Interviewer: Which surface does this nanobody cover? Its target is the cytotoxic translational repressor of a toxin-antitoxin stability system.

The target sequence: MAKEKFKVIIVPSFQKEIERIKEKKQLEMIFKSIEKIEKMGKNAIKLLHVRDKYILGEIKFMNPPYRLYVIVNQEDEKFYVVRWEHKEKQQKVINQLTEKLEYAFESGIKNIMELFSH

The starting binder: EVQLVESGGGLVQPGGSLRLSCAASGFTFSNYYMYWVRQAPGKGLEWVSEIDQFDVLSKYPQSVRGRFTISRDNAKNTLYLQMNSLRPEDTAVYYCAKDEEPLSTGSGSVETLVRGQGTLVTVSS

Structure prediction before any mutation:
């Protein structure tokens, strides 16, 4: 049985963040969220900003109160998992991600993998 | 050059156990989802297991769930398959496999995976 799945990509910077997470419950939350995105695509995430070229979204958790941040490439509908942060930093993270994406697309840098390689 | 070298296959009685290993080189092992696939005599390739880069969430088809366990050691660039309660229908050549691209989830198609040469497992009385 070949399963139709949405493609989910862990960007290099987030790969490094995951390597530093010691709490197994948080790791399970992240990877179960990736599985949910694979199955449901955009229906798995809360849309925060919708633009012609990308969508910024999140998956929210209440206990512990963390957010998984996801960027969708509108052209090919690939899902990029970019950040895992406590809700207390939510406004800062959204601002940082939005600024990074807007600058990149204005500057002609449209490769999300490359944008999050640092 | 990408290399995946499987070992640990052999002849085992029904109900027995085997542990397969796969030595990986030529790519950044820790950046890839890894897989075991198998091919029984006269059959096509069959997905057996999938593991993410961090060994957090492994996946199995119903035919092996509860009997097989995939694991990995990123420090040693090695993938493992622990096979317990083996049955004659588990007889196959087992292949270690990876996606063509790093840092992404698999497509669900075994034919697009990059495979090693395989190791034969025979389960017979």
């Amino acid at each position: 049985m070949a399963k139709e799945k949405f493609k989910v990509i862990i960007v290099p910077s987030f790969q490094k963040e995951i390597e530093r997470i010691k709490e197994k419950k948080q790791l399970e939350m992240i990877f179960k969220s990736i599985e949910k995105i694979e199955k449901m695509g955009k229906n798995a995430i809360k849309l925060l900003h919708v633009r012609d070229k990308y969508i910024l979204g999140e998956i929210k958790f209440m206990n512990p109160p963390y957010r998984l941040y996801v960027i969708v490439n509108q052209e090919d509908e690939k899902f990029y998992v970019v950040r895992w942060e406590h809700k207390e930093k939510q406004q800062k993270v959204i601002n940082q991600l939005t600024e990074k994406l807007e600058y990149a697309f204005e500057s002609g840098i449209k490769n999300i993998m490359e944008l999050f390689s640092h | 050059e990408v290399q995946l070298v499987e070992s640990g296959g052999g002849l085992v009685q029904p109900g027995g156990s085997l542990r397969l290993s796969c030595a990986a080189s030529g790519f950044t092992f820790s950046n890839y989802y890894m897989y075991w696939v198998r091919q029984a005599p006269g059959k096509g390739l069959e997905w057996v297991s999938e593991i993410d880069q961090f060994d957090v969430l492994s996946k199995y088809p119903q035919s092996v769930r509860g009997r097989f366990t995939i694991s990995r050691d990123n420090a040693k660039n090695t993938l493992y398959l622990q096979m317990n309660s083996l049955r004659p229908e588990d007889t196959a050549v087992y292949y270690c496999a990876k996606d063509e691209e790093p840092l992404s989830t698999g497509s669900g198609s075994v034919e697009t995976l990059v495979r090693g040469q395989g190791t034969l497992v025979t389960v017979s009385s």

Designer: It covers a helical face and the neighboring strand. Numbering each chain sequentially, the binder's CDR2 gathers around target F31, while CDR3 pairs backbone to backbone with target V8 and I10. All structures and binding effects here are computed, with no experimental test.

Interviewer: Is the effect of F54→S/L103→V on affinity positive, negative, or null?

Designer: Strongly negative, by prediction. In the starting binder, CDR2's F54 rests against target Q15, I18, E19 and F31, and CDR3's L103 against target P12 and Q15. The mutant cannot be placed reliably. Smaller side chains probably sacrifice packing, though neither mutation is isolated.

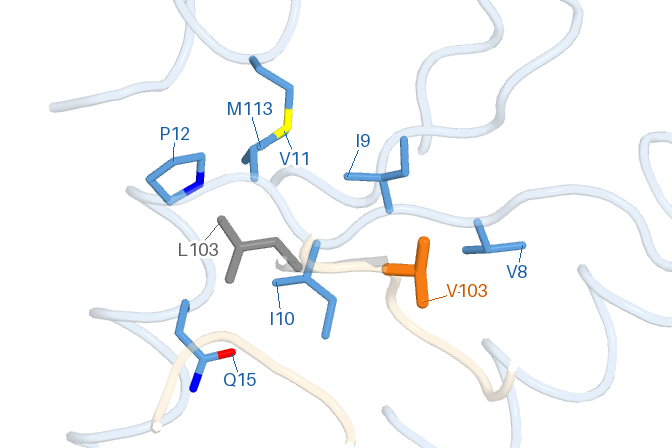
L103→V near target I10, P12 and Q15, with the old side chain gray, the new one orange and target residues blue. The close-ups each come from a single predicted structure, whose polar contacts are dashed; the text follows the consensus of the predictions, so the two can differ.

Interviewer: What would you expect from E101→T/S107→V in CDR3?

Designer: Expect roughly unchanged binding. Binder E101 loses its salt bridge to target K7, which V107 only grazes. New contacts may compensate: binder S104 meets target I9, and the G106 backbone hydrogen-bonds to target E38. The starting design remains the incumbent, the best so far.

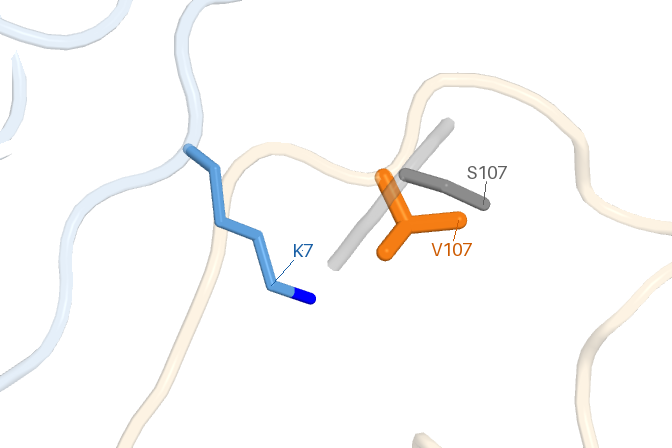
S107→V beside target K7.

Interviewer: Should I expect T105→L to boost binding?

Designer: No, expect a decline. This CDR3 threonine fits against target V8 and E38, hydrogen-bonding to E38 and the V8 backbone. Leucine gives no dependable pose, perhaps because it is bulkier and lacks the hydroxyl. Threonine stays.

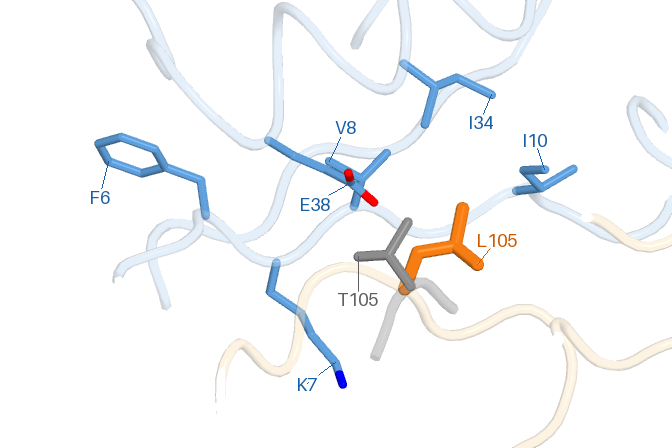
T105→L among target V8, I34 and E38.

Interviewer: Consider Q53→L/G106→Y. Does this step raise, lower, or preserve binding?

Designer: It raises predicted binding and becomes the incumbent. In CDR2, position 53 trades a hydrogen bond to target Q15 for a glancing contact with I10, while CDR3's Y106 only brushes target K5 and E38. The benefit may be indirect, since binder N31, D99 and S104 now engage target Q15, K7 and I9, respectively.

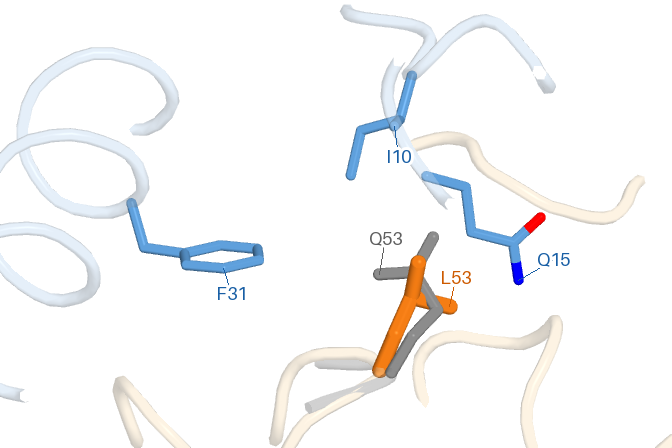
Q53→L near target I10, Q15 and F31.

Interviewer: What does D99→N in CDR3 do to affinity?

Designer: It raises modeled affinity greatly and is kept. The neutral amide gives up the salt bridge to target K7 and finds no lasting partner. Binder T105 gains packing against target V8, while S104 loses it against target I9. These contacts do not explain so large a gain.

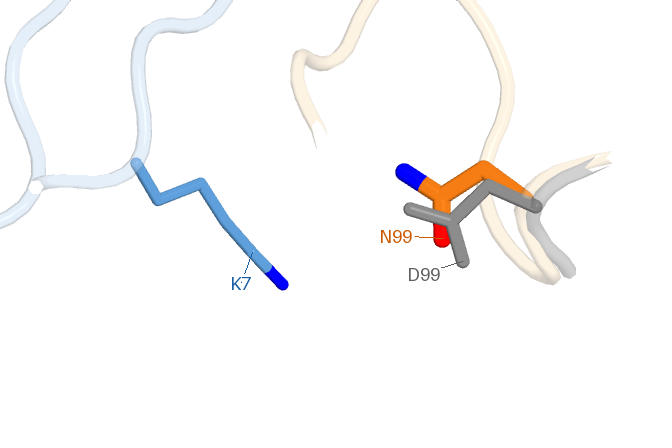
D99→N beside target K7.

Interviewer: On this incumbent, is T105→L positive, negative, or null?

Designer: Strongly negative in the predictions, so it is dropped. Leucine retains backbone pairing with target V8, but loses the additional hydrogen bond there and shifts its packing from target V8 to I34. Hydrophobic bulk seems a poor substitute for the hydroxyl.

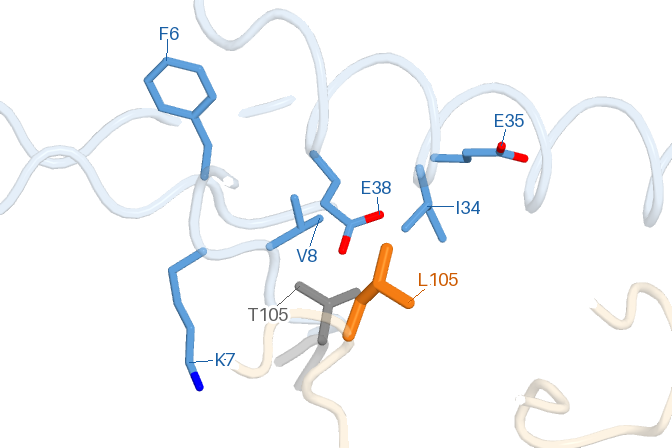
T105→L with target V8, I34, E35 and E38.

Interviewer: What would you expect if L103→V/S104→D were applied to CDR3?

Designer: Expect much weaker binding, leaving the incumbent in place. Binder L103 lies against target I10, P12 and Q15, and S104 skims the strand. No reliable arrangement emerges for the mutant. Valine may be too short, or aspartate costly beside target I9.

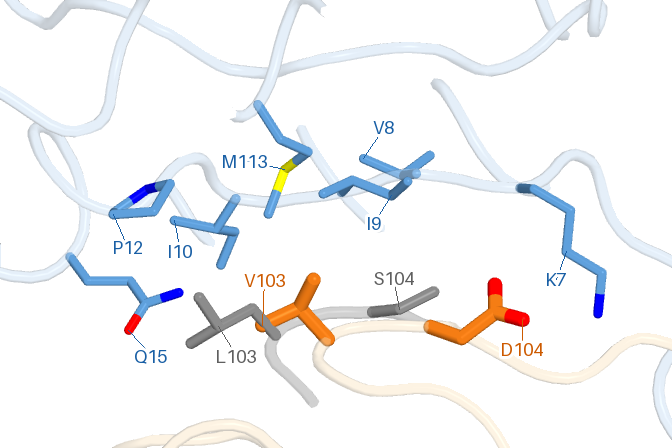
L103→V/S104→D along target K7, I9, I10 and P12.

Interviewer: Should I expect a boost from N31→S/P102→S?

Designer: Yes, a boost is predicted, and both carry forward. In CDR1, S31 maintains asparagine's hydrogen bond to target Q15, while CDR3's position 102 has no persistent contact either way. Binder L53 now settles against target I10 and Q15. Replacing a rigid proline might let the loops adjust, but the credit cannot be divided.

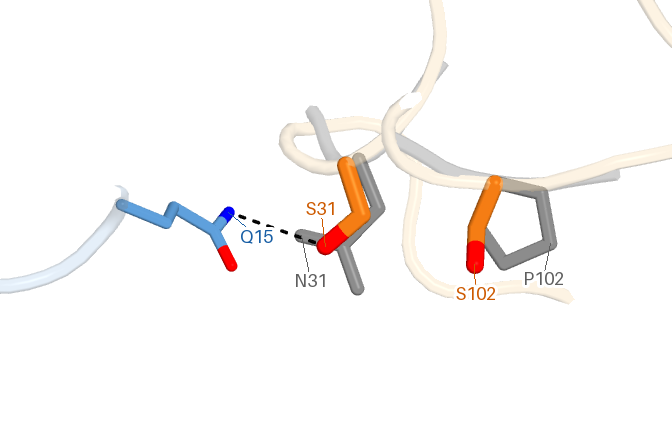
N31→S/P102→S with target Q15.

Interviewer: Consider F54→M/L57→K in CDR2. Does binding rise, fall, or hold?

Designer: Computed binding falls sharply, so neither is kept. M54 retains phenylalanine's partners and adds target L27. K57 still lies along target F31, K32 and E35, adding a salt bridge to E35. Binder L53 slips off target Q15, but the contacts hardly explain the drop. Burying charge beside target F31 may be costly.

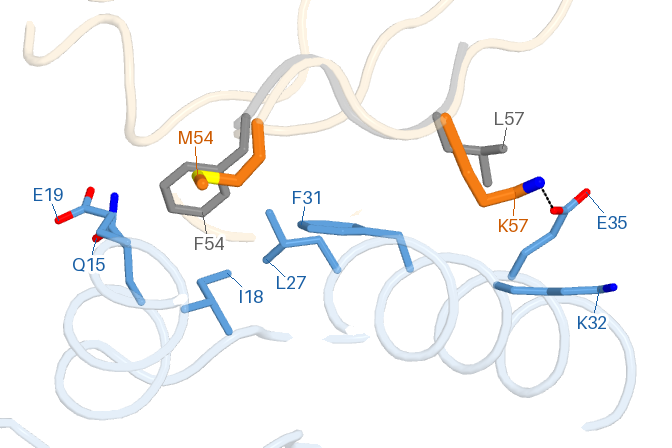
F54→M/L57→K against target I18, L27, F31 and E35.

Interviewer: What does D52→Y/K59→D, also in CDR2, do to affinity?

Designer: It greatly reduces predicted affinity, and the incumbent stands. Y52 keeps contact with target F31 and reaches E35 and E38. Binder K59, however, formed salt bridges with those glutamates, whereas D59 puts negative charge near target E35. Repulsion is a plausible cause, though tyrosine's bulk may contribute.

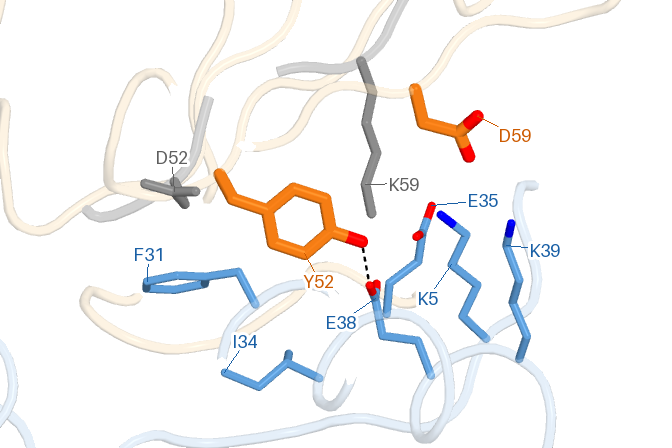
D52→Y/K59→D near target F31, E35 and E38.

Interviewer: Is the effect of S31→T/L103→Q positive, negative, or null?

Designer: Strongly negative as modeled, so the step is discarded. Binder T31 loses serine's hydrogen bond to target Q15. Q103 keeps the backbone pairing and adds hydrogen bonds to target I10 and Q15, but loses leucine's packing against Q15. Those bonds may not repay the cost of stripping water from an amide.

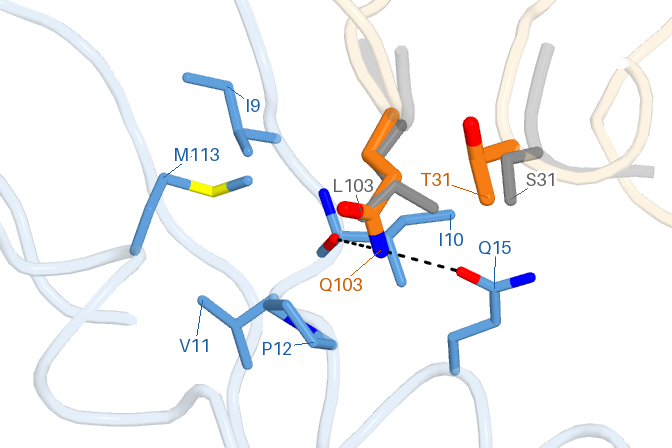
S31→T/L103→Q around target I10, P12 and Q15.

Interviewer: What would you expect from T105→I?

Designer: Expect far weaker binding, so threonine remains. Isoleucine is branched like threonine, but it is larger and has no hydroxyl to offer the backbone of target V8. That may be why no trustworthy pose appears.

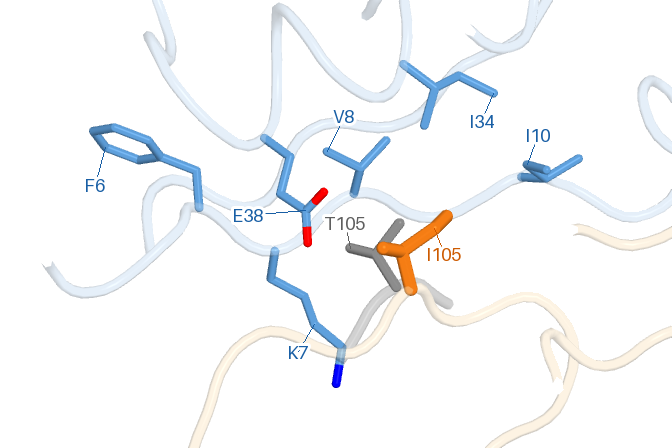
T105→I among target V8, I34 and E38.

Interviewer: Should I expect D52→L/Y106→D to strengthen binding?

Designer: No, expect a steep decline, and neither carries forward. Binder D52 sits against target F31, and Y106 lightly touches target K5 and E38. The mutant's placement is uncertain, as is the cause. Aspartate at 106 might repel target E38, or leucine might disturb CDR2.

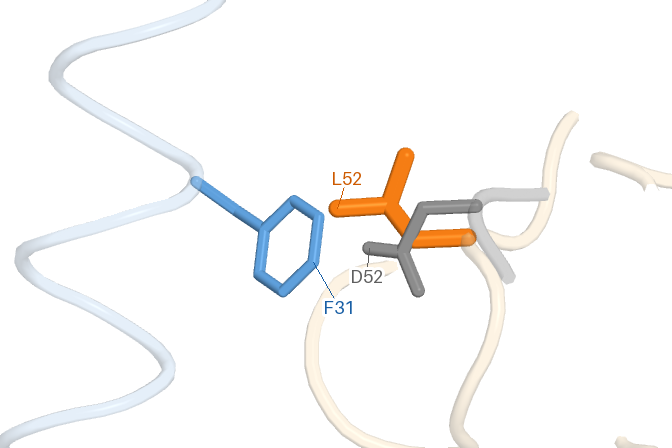
D52→L beside target F31.

Interviewer: Consider F54→L. Does it raise, lower, or preserve binding?

Designer: It roughly preserves predicted binding, so the incumbent keeps F54. Leucine also covers target I18, E19 and F31, although binder L53 loses its packing against target Q15. This patch appears to need hydrophobic bulk more than an aromatic ring.

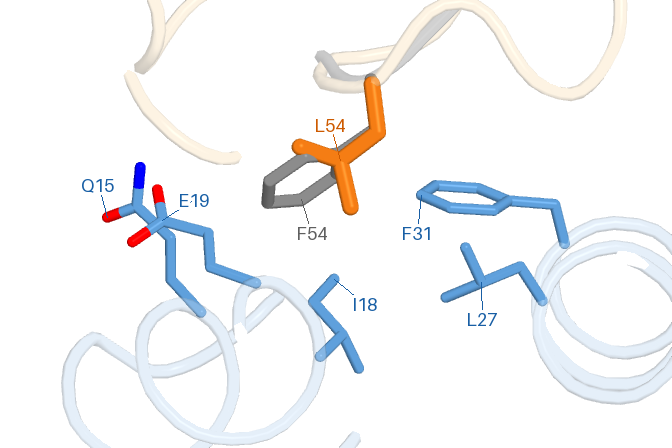
F54→L against target I18, E19 and F31.

Interviewer: What does T105→V/V110→L in CDR3 do to affinity?

Designer: It cuts computed affinity severely and is set aside. Valine matches threonine's shape, keeping the backbone pairing and the packing against target V8 and E38, but loses the additional hydrogen bond to V8. That suggests the hydroxyl matters. Binder position 110 has no stable target contact before or after, though an indirect effect remains possible.

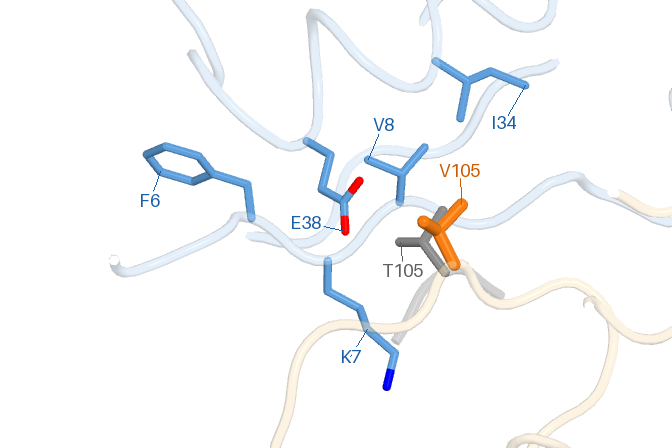
T105→V near target V8, I34 and E38.

Interviewer: Is S104→V/T105→N positive, negative, or null for affinity?

Designer: The prediction is strongly negative, and the incumbent holds. Where serine skimmed the strand, V104 presses against target I10. N105 hydrogen-bonds to target E38 but gives up all of threonine's contacts with target V8. Polarity alone seems insufficient, though either mutation could contribute.

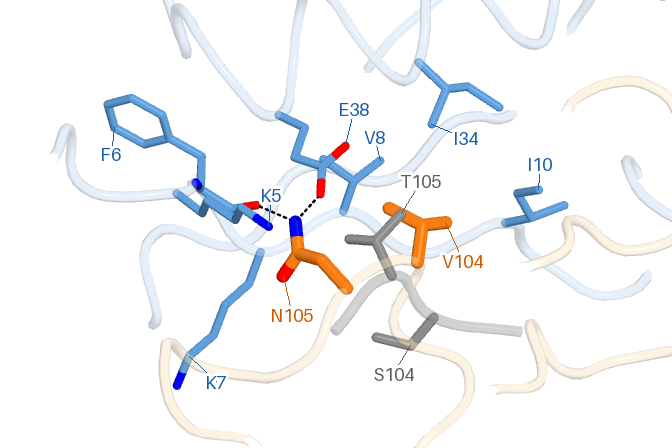
S104→V/T105→N along target V8, I10 and E38.

Interviewer: Which design comes out best overall?

Designer: The one carrying N31→S/Q53→L/D99→N/P102→S/G106→Y. It is predicted to bind far better than the start, with a confidently modeled interface.

Its sequence: EVQLVESGGGLVQPGGSLRLSCAASGFTFSSYYMYWVRQAPGKGLEWVSEIDLFDVLSKYPQSVRGRFTISRDNAKNTLYLQMNSLRPEDTAVYYCAKNEESLSTYSGSVETLVRGQGTLVTVSS

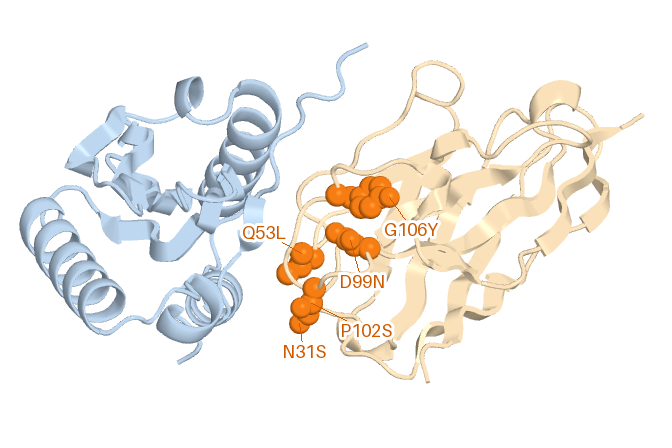
The whole final complex, with the target pale blue, the binder pale orange and side chains that differ from the start as orange spheres.

Interviewer: What does this target want from a binder?

Designer: Along the strand, the predictions favor L103 and T105 pairing with the backbone of target I10 and V8. Threonine appears to supply both compact shape and a hydroxyl, and every step replacing it or L103 fares worse. On the helices, they favor hydrophobic cover around target F31 from V56, L57 and phenylalanine or leucine at 54, with D52 alongside and L53 reaching target I10 and Q15.

Around that core, the favored binder has K59 facing target E35 and E38, S31 hydrogen-bonding to target Q15, and asparagine rather than aspartate at 99. Its E101 salt bridge to target K7 looks replaceable. The predictions discourage extra bulk at 105 and, on the weaker evidence of paired mutations, shorter or polar side chains at 103, charge at 57 and an acid at 59.